Student: How does a nanobody grip a site where small nonpolar side chains lie beside acidic ones, so that it has to cover greasy surface without stranding a charge? The target is an HMA domain-containing protein, possibly just one domain of it.

The target sequence is: MDGHGNTHRTGARPMSTTVFAVDGMSCGHCEKTVSAGLAVLPGVTAVTADAKAGRVTVTGDVDEAGVRAAVDEAGFVLTGRV

The starting nanobody is: QVQLVESGGGLVQPGGSLRLSCAASGFRLSDLPGYTLGWFRQAPGQGLEAVAAIHTDSGSIYYADSVKGRFTISRDNSKNTLYLQMNSLRAEDTAVYYCAALARRSSGRSRGYSYWGQGTLVTVSS

Computed backbone of the complex, before any changes:
């Protein structure tokens, strides 16, 4: 059952955080909407968005291409990693 | 006026059950192709966690690992309502639970707006 472990690249701390810059968050529900789009990605356990700062913090093991696609599907633009 | 309104939250002991409801008004949940209908939760000081969701195109259902086997998402189109049955509740399930209808980009670029409820508090405490 070794291929179904949730992280062979994490030894001691499976809960990492990564901050991304996101453009287009200008509405009242934008923070929840982008957060929800990211929260359903494999390896993500929690998401916090700060529309004023234009930043989204993802807890979990993520791949930037997947994050970019999810941000785009939510209606926003990933501009980079912070 | 377009709304999602959650109900059914409250105080419950560990091991108990609750059923959350999310009533839609001003639109039909069944009329949302390319949407994800779901429940999300946020505990104090934590980020948003996806709990359970239904994709409207495929009918596929998602559950967070933390709730599998205990929670069941469903909907009743005649009542225009999304449900979350929560069994075997634990203190860690304490959070504000939000209902959402989330628009997704499709190959045809047919997009609507995403809708959110105001949330309902679930407290699991002895």
């Amino acid at each position: 059952m070794d291929g179904h472990g949730n992280t062979h690249r994490t030894g001691a701390r499976p809960m990492s955080t990564t901050v991304f810059a996101v453009d287009g968050m200008s509405c009242g529900h934008c923070e929840k909407t982008v957060s929800a789009g990211l929260a359903v990605l494999p390896g993500v356990t929690a998401v916090t968005a700060d529309a004023k700062a234009g930043r989204v913090t993802v807890t979990g093991d993520v791949d930037e291409a997947g994050v970019r696609a999810a941000v785009d599907e939510a209606g926003f633009v990933l501009t980079g990693r912070v | 006026q377009v709304q999602l309104v959650e109900s059914g939250g409250g105080l419950v002991q560990p091991g108990g059950s609750l059923r959350l409801s999310c009533a839609a008004s001003g639109f039909r949940l069944s009329d949302l192709p390319g949407y994800t209908l779901g429940w999300f939760r946020q505990a104090p000081g934590q980020g948003l966690e996806a709990v359970a969701a239904i994709h409207t195109d495929s009918g596929s259902i998602y559950y967070a690992d933390s709730v599998k086997g205990r929670f069941t998402i469903s909907r009743d189109n005649s009542k225009n309502t999304l449900y979350l049955q929560m069994n075997s509740l634990r203190a860690e399930d304490t959070a504000v639970y939000y209902c959402a209808a989330l628009a997704r980009r499709s190959s045809g670029r047919s997009r609507g707006y995403s809708y959110w409820g105001q949330g309902t508090l679930v407290t699991v405490s002895s």

Tutor: The structures and binding outcomes here are all computer predictions, not measurements. At the start, the binder's framework residues Phe40, Leu48, Ala50, Tyr98 and Trp116 cover the target's largely helical stretch from His29 to Val40. In the binder's CDR3 loop, Arg104 and Arg105 form salt bridges with target Glu73 and Asp72, respectively. Numbering is sequential along each chain, not by an antibody scheme.

Student: Call the best binder so far the parent sequence. What do the swaps p.Ala103Ser and p.Arg111Trp do to it?

Tutor: Predicted binding is reduced. In CDR3, position 103 loses its light touch on target Glu73, and Trp111 grazes target Ala74 where arginine grazed Gly75. Binder Arg105 also stops resting on Glu73, and Trp116 lets go of target Thr33, which may explain the cost.

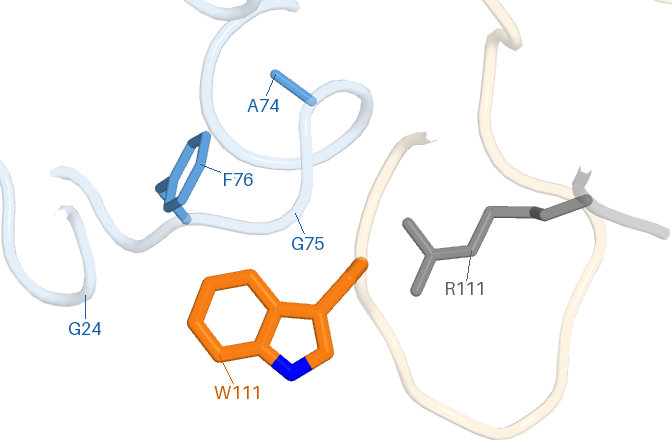
The swap p.Arg111Trp near target Gly24, Ala74, Gly75 and Phe76, with the old side chain gray, the new one orange and target residues blue. Each close-up shows one of several predicted models, with close polar atoms joined by dashes; the description keeps to bonds found in a majority of the models.

Student: What about p.Arg104Tyr with p.Ser114Glu?

Tutor: That trial scores below the parent sequence. Tyrosine cannot keep Arg104's salt bridge to target Glu73, and glutamate puts a charge where serine brushed target Thr33. Either could hurt, but the variant has no reliable placement on the target.

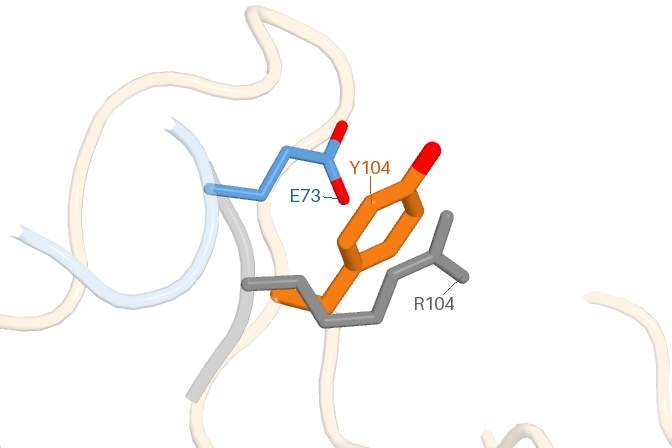
The swap p.Arg104Tyr, overlaid on the earlier pose beside target Glu73.

Student: And p.Leu102Phe with p.Ser114Thr?

Tutor: They are predicted to impair binding. Leu102 and Ser114 lightly touched target Ala36 and Thr33. Both replacements are larger, so crowding is possible, though the new contacts are uncertain.

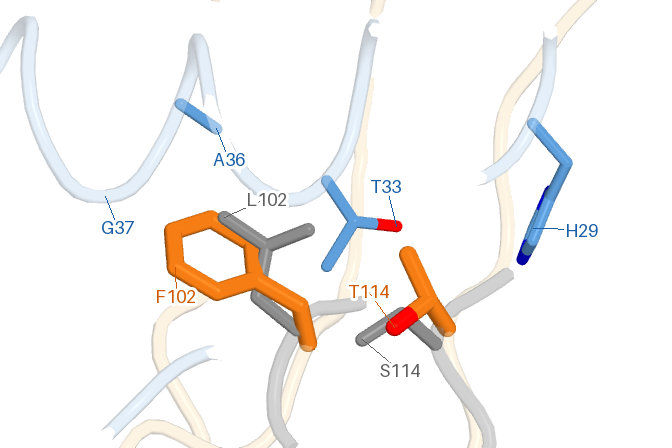
The swaps p.Leu102Phe and p.Ser114Thr near target His29, Thr33, Ala36 and Gly37.

Student: How do p.Arg105Leu and p.Ser114Gly fare?

Tutor: They are predicted to destabilize the complex. Leucine lacks the charge that paired Arg105 with target Asp72, and glycine may loosen the loop near target Thr33. Without a dependable pose, both explanations are tentative.

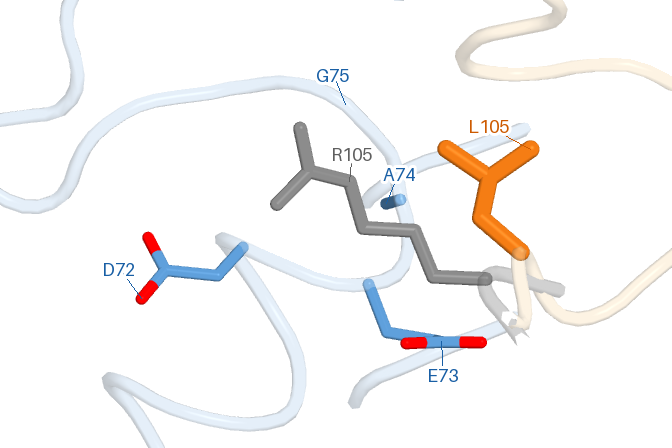
The swap p.Arg105Leu beside target Asp72 through Gly75.

Student: Suppose those positions take p.Arg105His and p.Ser114Asp.

Tutor: Predicted binding is greatly reduced. Histidine, shorter and mostly neutral, is probably a poor partner for target Asp72, while aspartate brings charge toward target Thr33. Again, the binder's placement is unresolved.

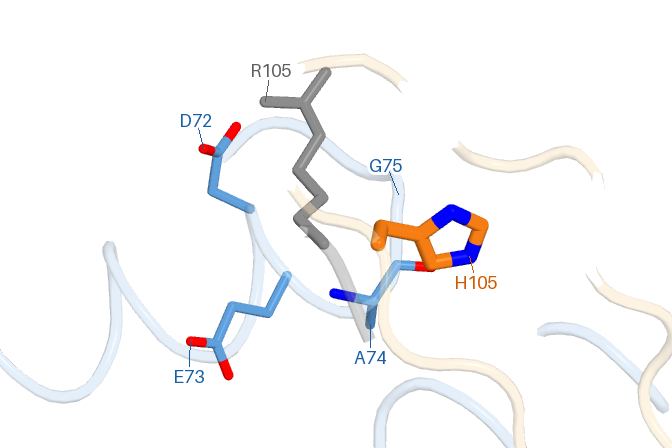
The swap p.Arg105His beside target Asp72 through Gly75.

Student: What happens with p.Ala103Pro and p.Arg111Val?

Tutor: Predicted binding is essentially unchanged, so the parent sequence stays. Proline brushes target Glu73 as alanine did, and valine gives up only a faint contact with target Gly75.

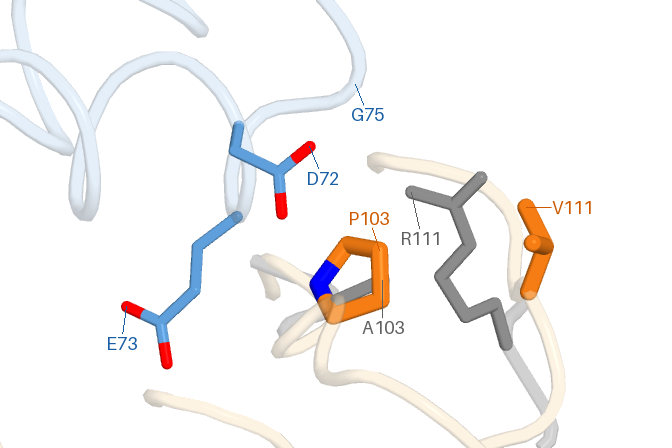
The swaps p.Ala103Pro and p.Arg111Val near target Asp72, Glu73 and Gly75.

Student: And p.Ser114Asp alone?

Tutor: It scores below the parent sequence. No trustworthy pose emerges, but a carboxylate may be costly to strip of water where serine met target Thr33. The drop is smaller than with p.Arg105His alongside, suggesting that the histidine added its own penalty.

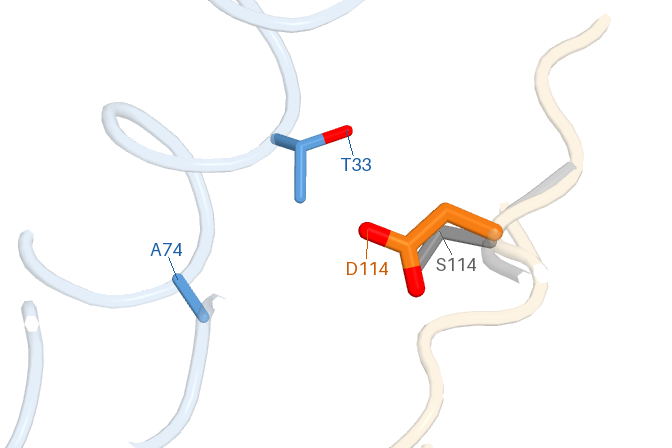
The swap p.Ser114Asp, overlaid on the earlier pose near target Thr33 and Ala74.

Student: What does p.Thr36Ile do in CDR1?

Tutor: It scores far above the parent sequence and takes its place. Threonine made no lasting contact, whereas isoleucine just reaches target Val40. It keeps threonine's branched shape but drops the hydroxyl, which plausibly suits a nonpolar neighbor. Binder Tyr98 loses its contact with target Lys32, and one light touch hardly explains so large a gain.

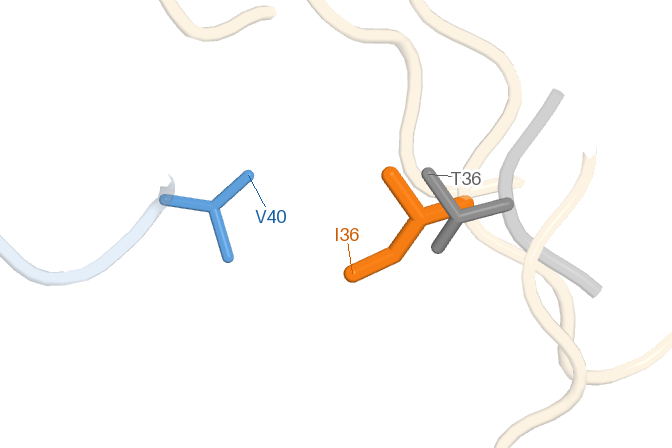
The swap p.Thr36Ile beside target Val40.

Student: On that background, what about p.His55Tyr and p.Arg111Val?

Tutor: Predicted binding is improved, and both swaps are kept. In CDR2, Tyr55 grazes target Val40, where histidine had no stable contact. Val111 gives up a hydrogen bond that arginine makes, in this parent sequence, to the backbone of target Gly24. Extra cover for Val40 may help, but the trial doesn't separate the swaps.

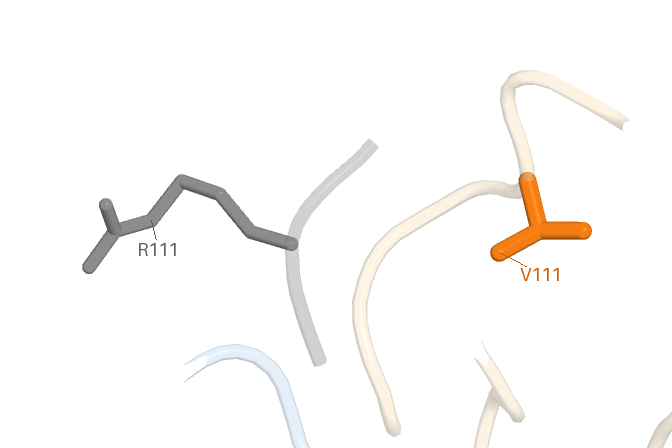
The swap p.Arg111Val, with no target residue close enough to draw.

Student: How about p.Ile36Phe with p.Ser106Arg?

Tutor: They are predicted to destabilize the complex strongly. Phe36 presses more fully on target Val40, but Arg106 loses serine's hydrogen bonds to target Glu73. The binder shifts, its Leu48 leaving target Ala36 and its Arg105 losing both packing and a backbone hydrogen bond with Glu73. Added bulk may be disturbing the wider fit.

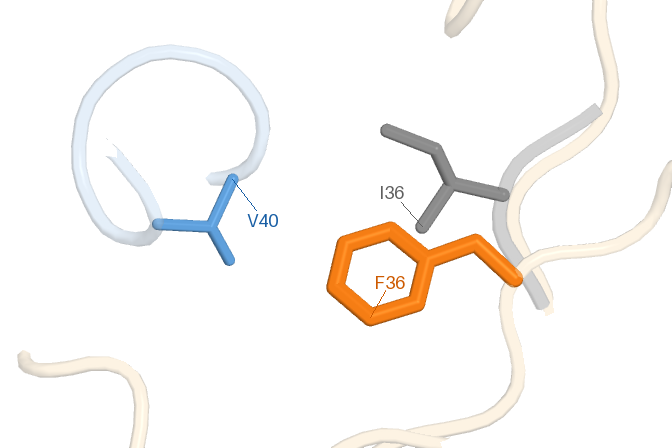
The swap p.Ile36Phe beside target Val40.

Student: And p.Ser106Thr by itself?

Tutor: It scores about level with the parent sequence and isn't kept. Position 106 loses its hydrogen bonds to target Glu73, while binder Trp116 gains contact with target His29. Those bonds may be dispensable, or the new contact may compensate.

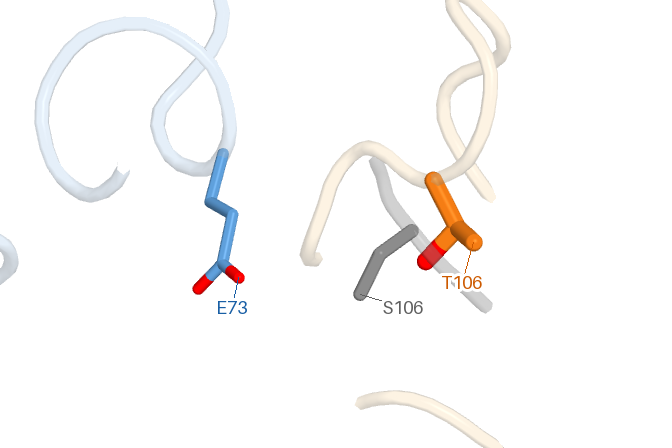
The swap p.Ser106Thr beside target Glu73.

Student: What comes of p.Ile36Tyr and p.Arg104Thr?

Tutor: Predicted binding is sharply reduced. Tyr36 lies against target Val40, and Thr104 only brushes target Glu73, as arginine does in this parent sequence. However, binder Arg105 and Ser106 lose hydrogen bonds to Glu73. The larger ring, the missing positive charge, or both could be unsettling CDR3.

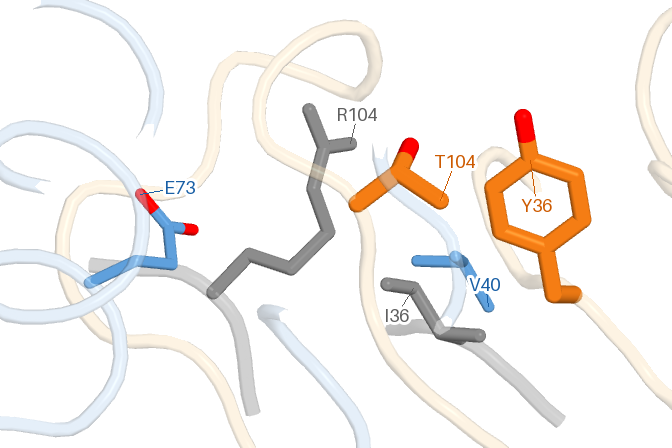
The swaps p.Ile36Tyr and p.Arg104Thr near target Val40 and Glu73.

Student: What about p.Ala103Arg with p.Ser106Tyr?

Tutor: The pair is predicted to impair binding. Arg103 merely grazes target Glu73, like alanine, and Tyr106 trades serine's hydrogen bonds for a light touch. Binder Arg105 also loses its backbone bond and packing there. Extra positive charge nearby apparently doesn't make up for the lost fit.

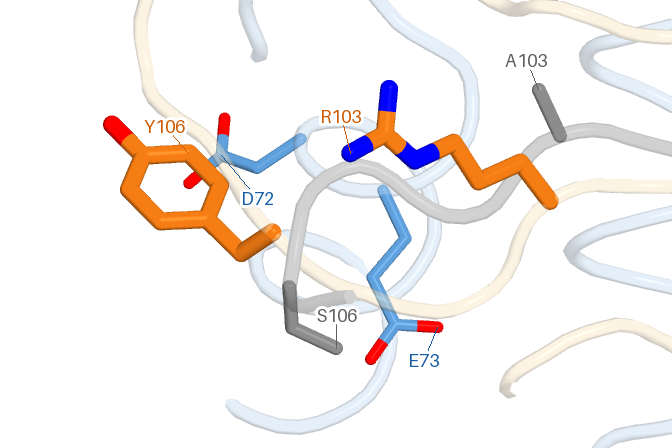
The swaps p.Ala103Arg and p.Ser106Tyr near target Asp72 and Glu73.

Student: And p.Tyr55Arg with p.Ser106Arg?

Tutor: This trial scores far below the parent sequence. Arg55 skims target Val40 and Glu73, while Arg106 loses the bonds to Glu73. Binder Ser114 gains a backbone hydrogen bond to target His29, but a charge beside nonpolar Val40, or bulk at 106, may outweigh it.

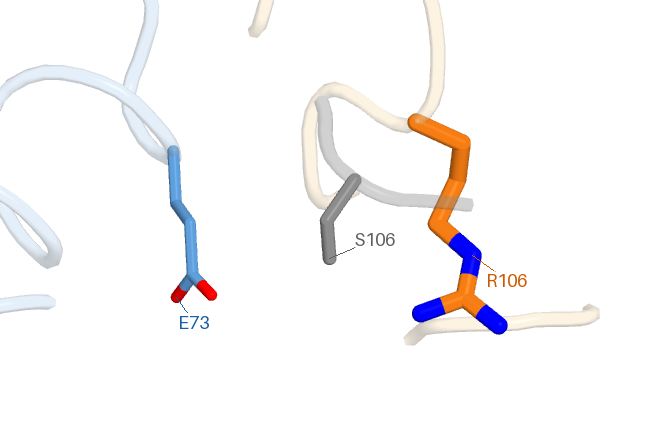
The swap p.Ser106Arg near target Glu73.

Student: How do p.Pro33His and p.Tyr113Asp fare?

Tutor: They are predicted to stabilize the complex, and both join the parent sequence. Neither position 33 in CDR1 nor 113 in CDR3 holds a contact with the target, before or after. Binder Trp116 gains contact with target His29, so the effect may be indirect, but the contacts leave it largely unexplained.

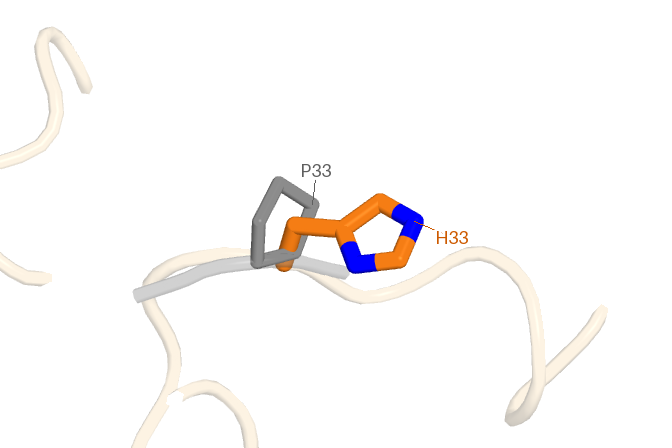
The swap p.Pro33His, with no target residue close enough to draw.

Student: What do p.Ile36Leu and p.Ser114Ile do?

Tutor: They are predicted to impair binding severely. Leu36 sits more firmly on target Val40, and Ile114 brushes target Thr33 as serine did. Yet binder Leu102 and Trp116 lose their packing against target Ala36 and Thr33, respectively. The new shapes may disturb how the binder seats on the helix.

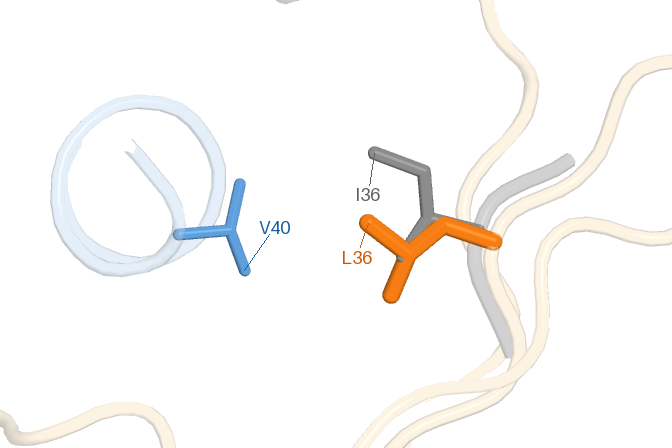
The swap p.Ile36Leu beside target Val40.

Student: Which design comes out best overall?

Tutor: The one carrying p.Pro33His, p.Thr36Ile, p.His55Tyr, p.Arg111Val and p.Tyr113Asp. It scores far above the start, and its interface is predicted with confidence.

Its sequence is: QVQLVESGGGLVQPGGSLRLSCAASGFRLSDLHGYILGWFRQAPGQGLEAVAAIYTDSGSIYYADSVKGRFTISRDNSKNTLYLQMNSLRAEDTAVYYCAALARRSSGRSVGDSYWGQGTLVTVSS

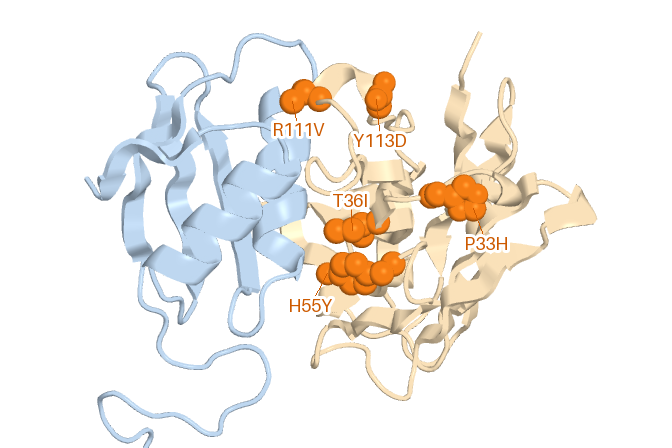
The final complex, with the target pale blue, the binder pale orange and side chains that differ from the start as orange spheres.

Student: So what does this target want from a binder?

Tutor: The predictions favor nonpolar and aromatic cover for the target helix around Ala36 and Val40, supplied by binder Phe40, Leu48, Ala50, Tyr62, Leu102 and Trp116. Trp116 also hydrogen bonds to target Thr33, and Leu48 pairs backbones with target Val47.

At target Asp72 and Glu73, they favor positive charge and hydrogen bonding from CDR3: Arg104 for a salt bridge, Arg105 for hydrogen bonds and packing, and a small serine or threonine at 106. Nearby, binder Val111 rests on target Gly75 and Phe76 in the final model.

Isoleucine at binder position 36 is the clearest single gain, while Tyr55 with Val111, and His33 with Asp113, are supported only as pairs. The predictions argue for keeping Ser114 and against aspartate there. They also disfavor variants that replace Arg104 or Arg105, put a large residue at 106, or put leucine or an aromatic ring at 36, although each of those came with another swap. Closer contact with target Val40 doesn't appear to pay when the rest of the interface loosens.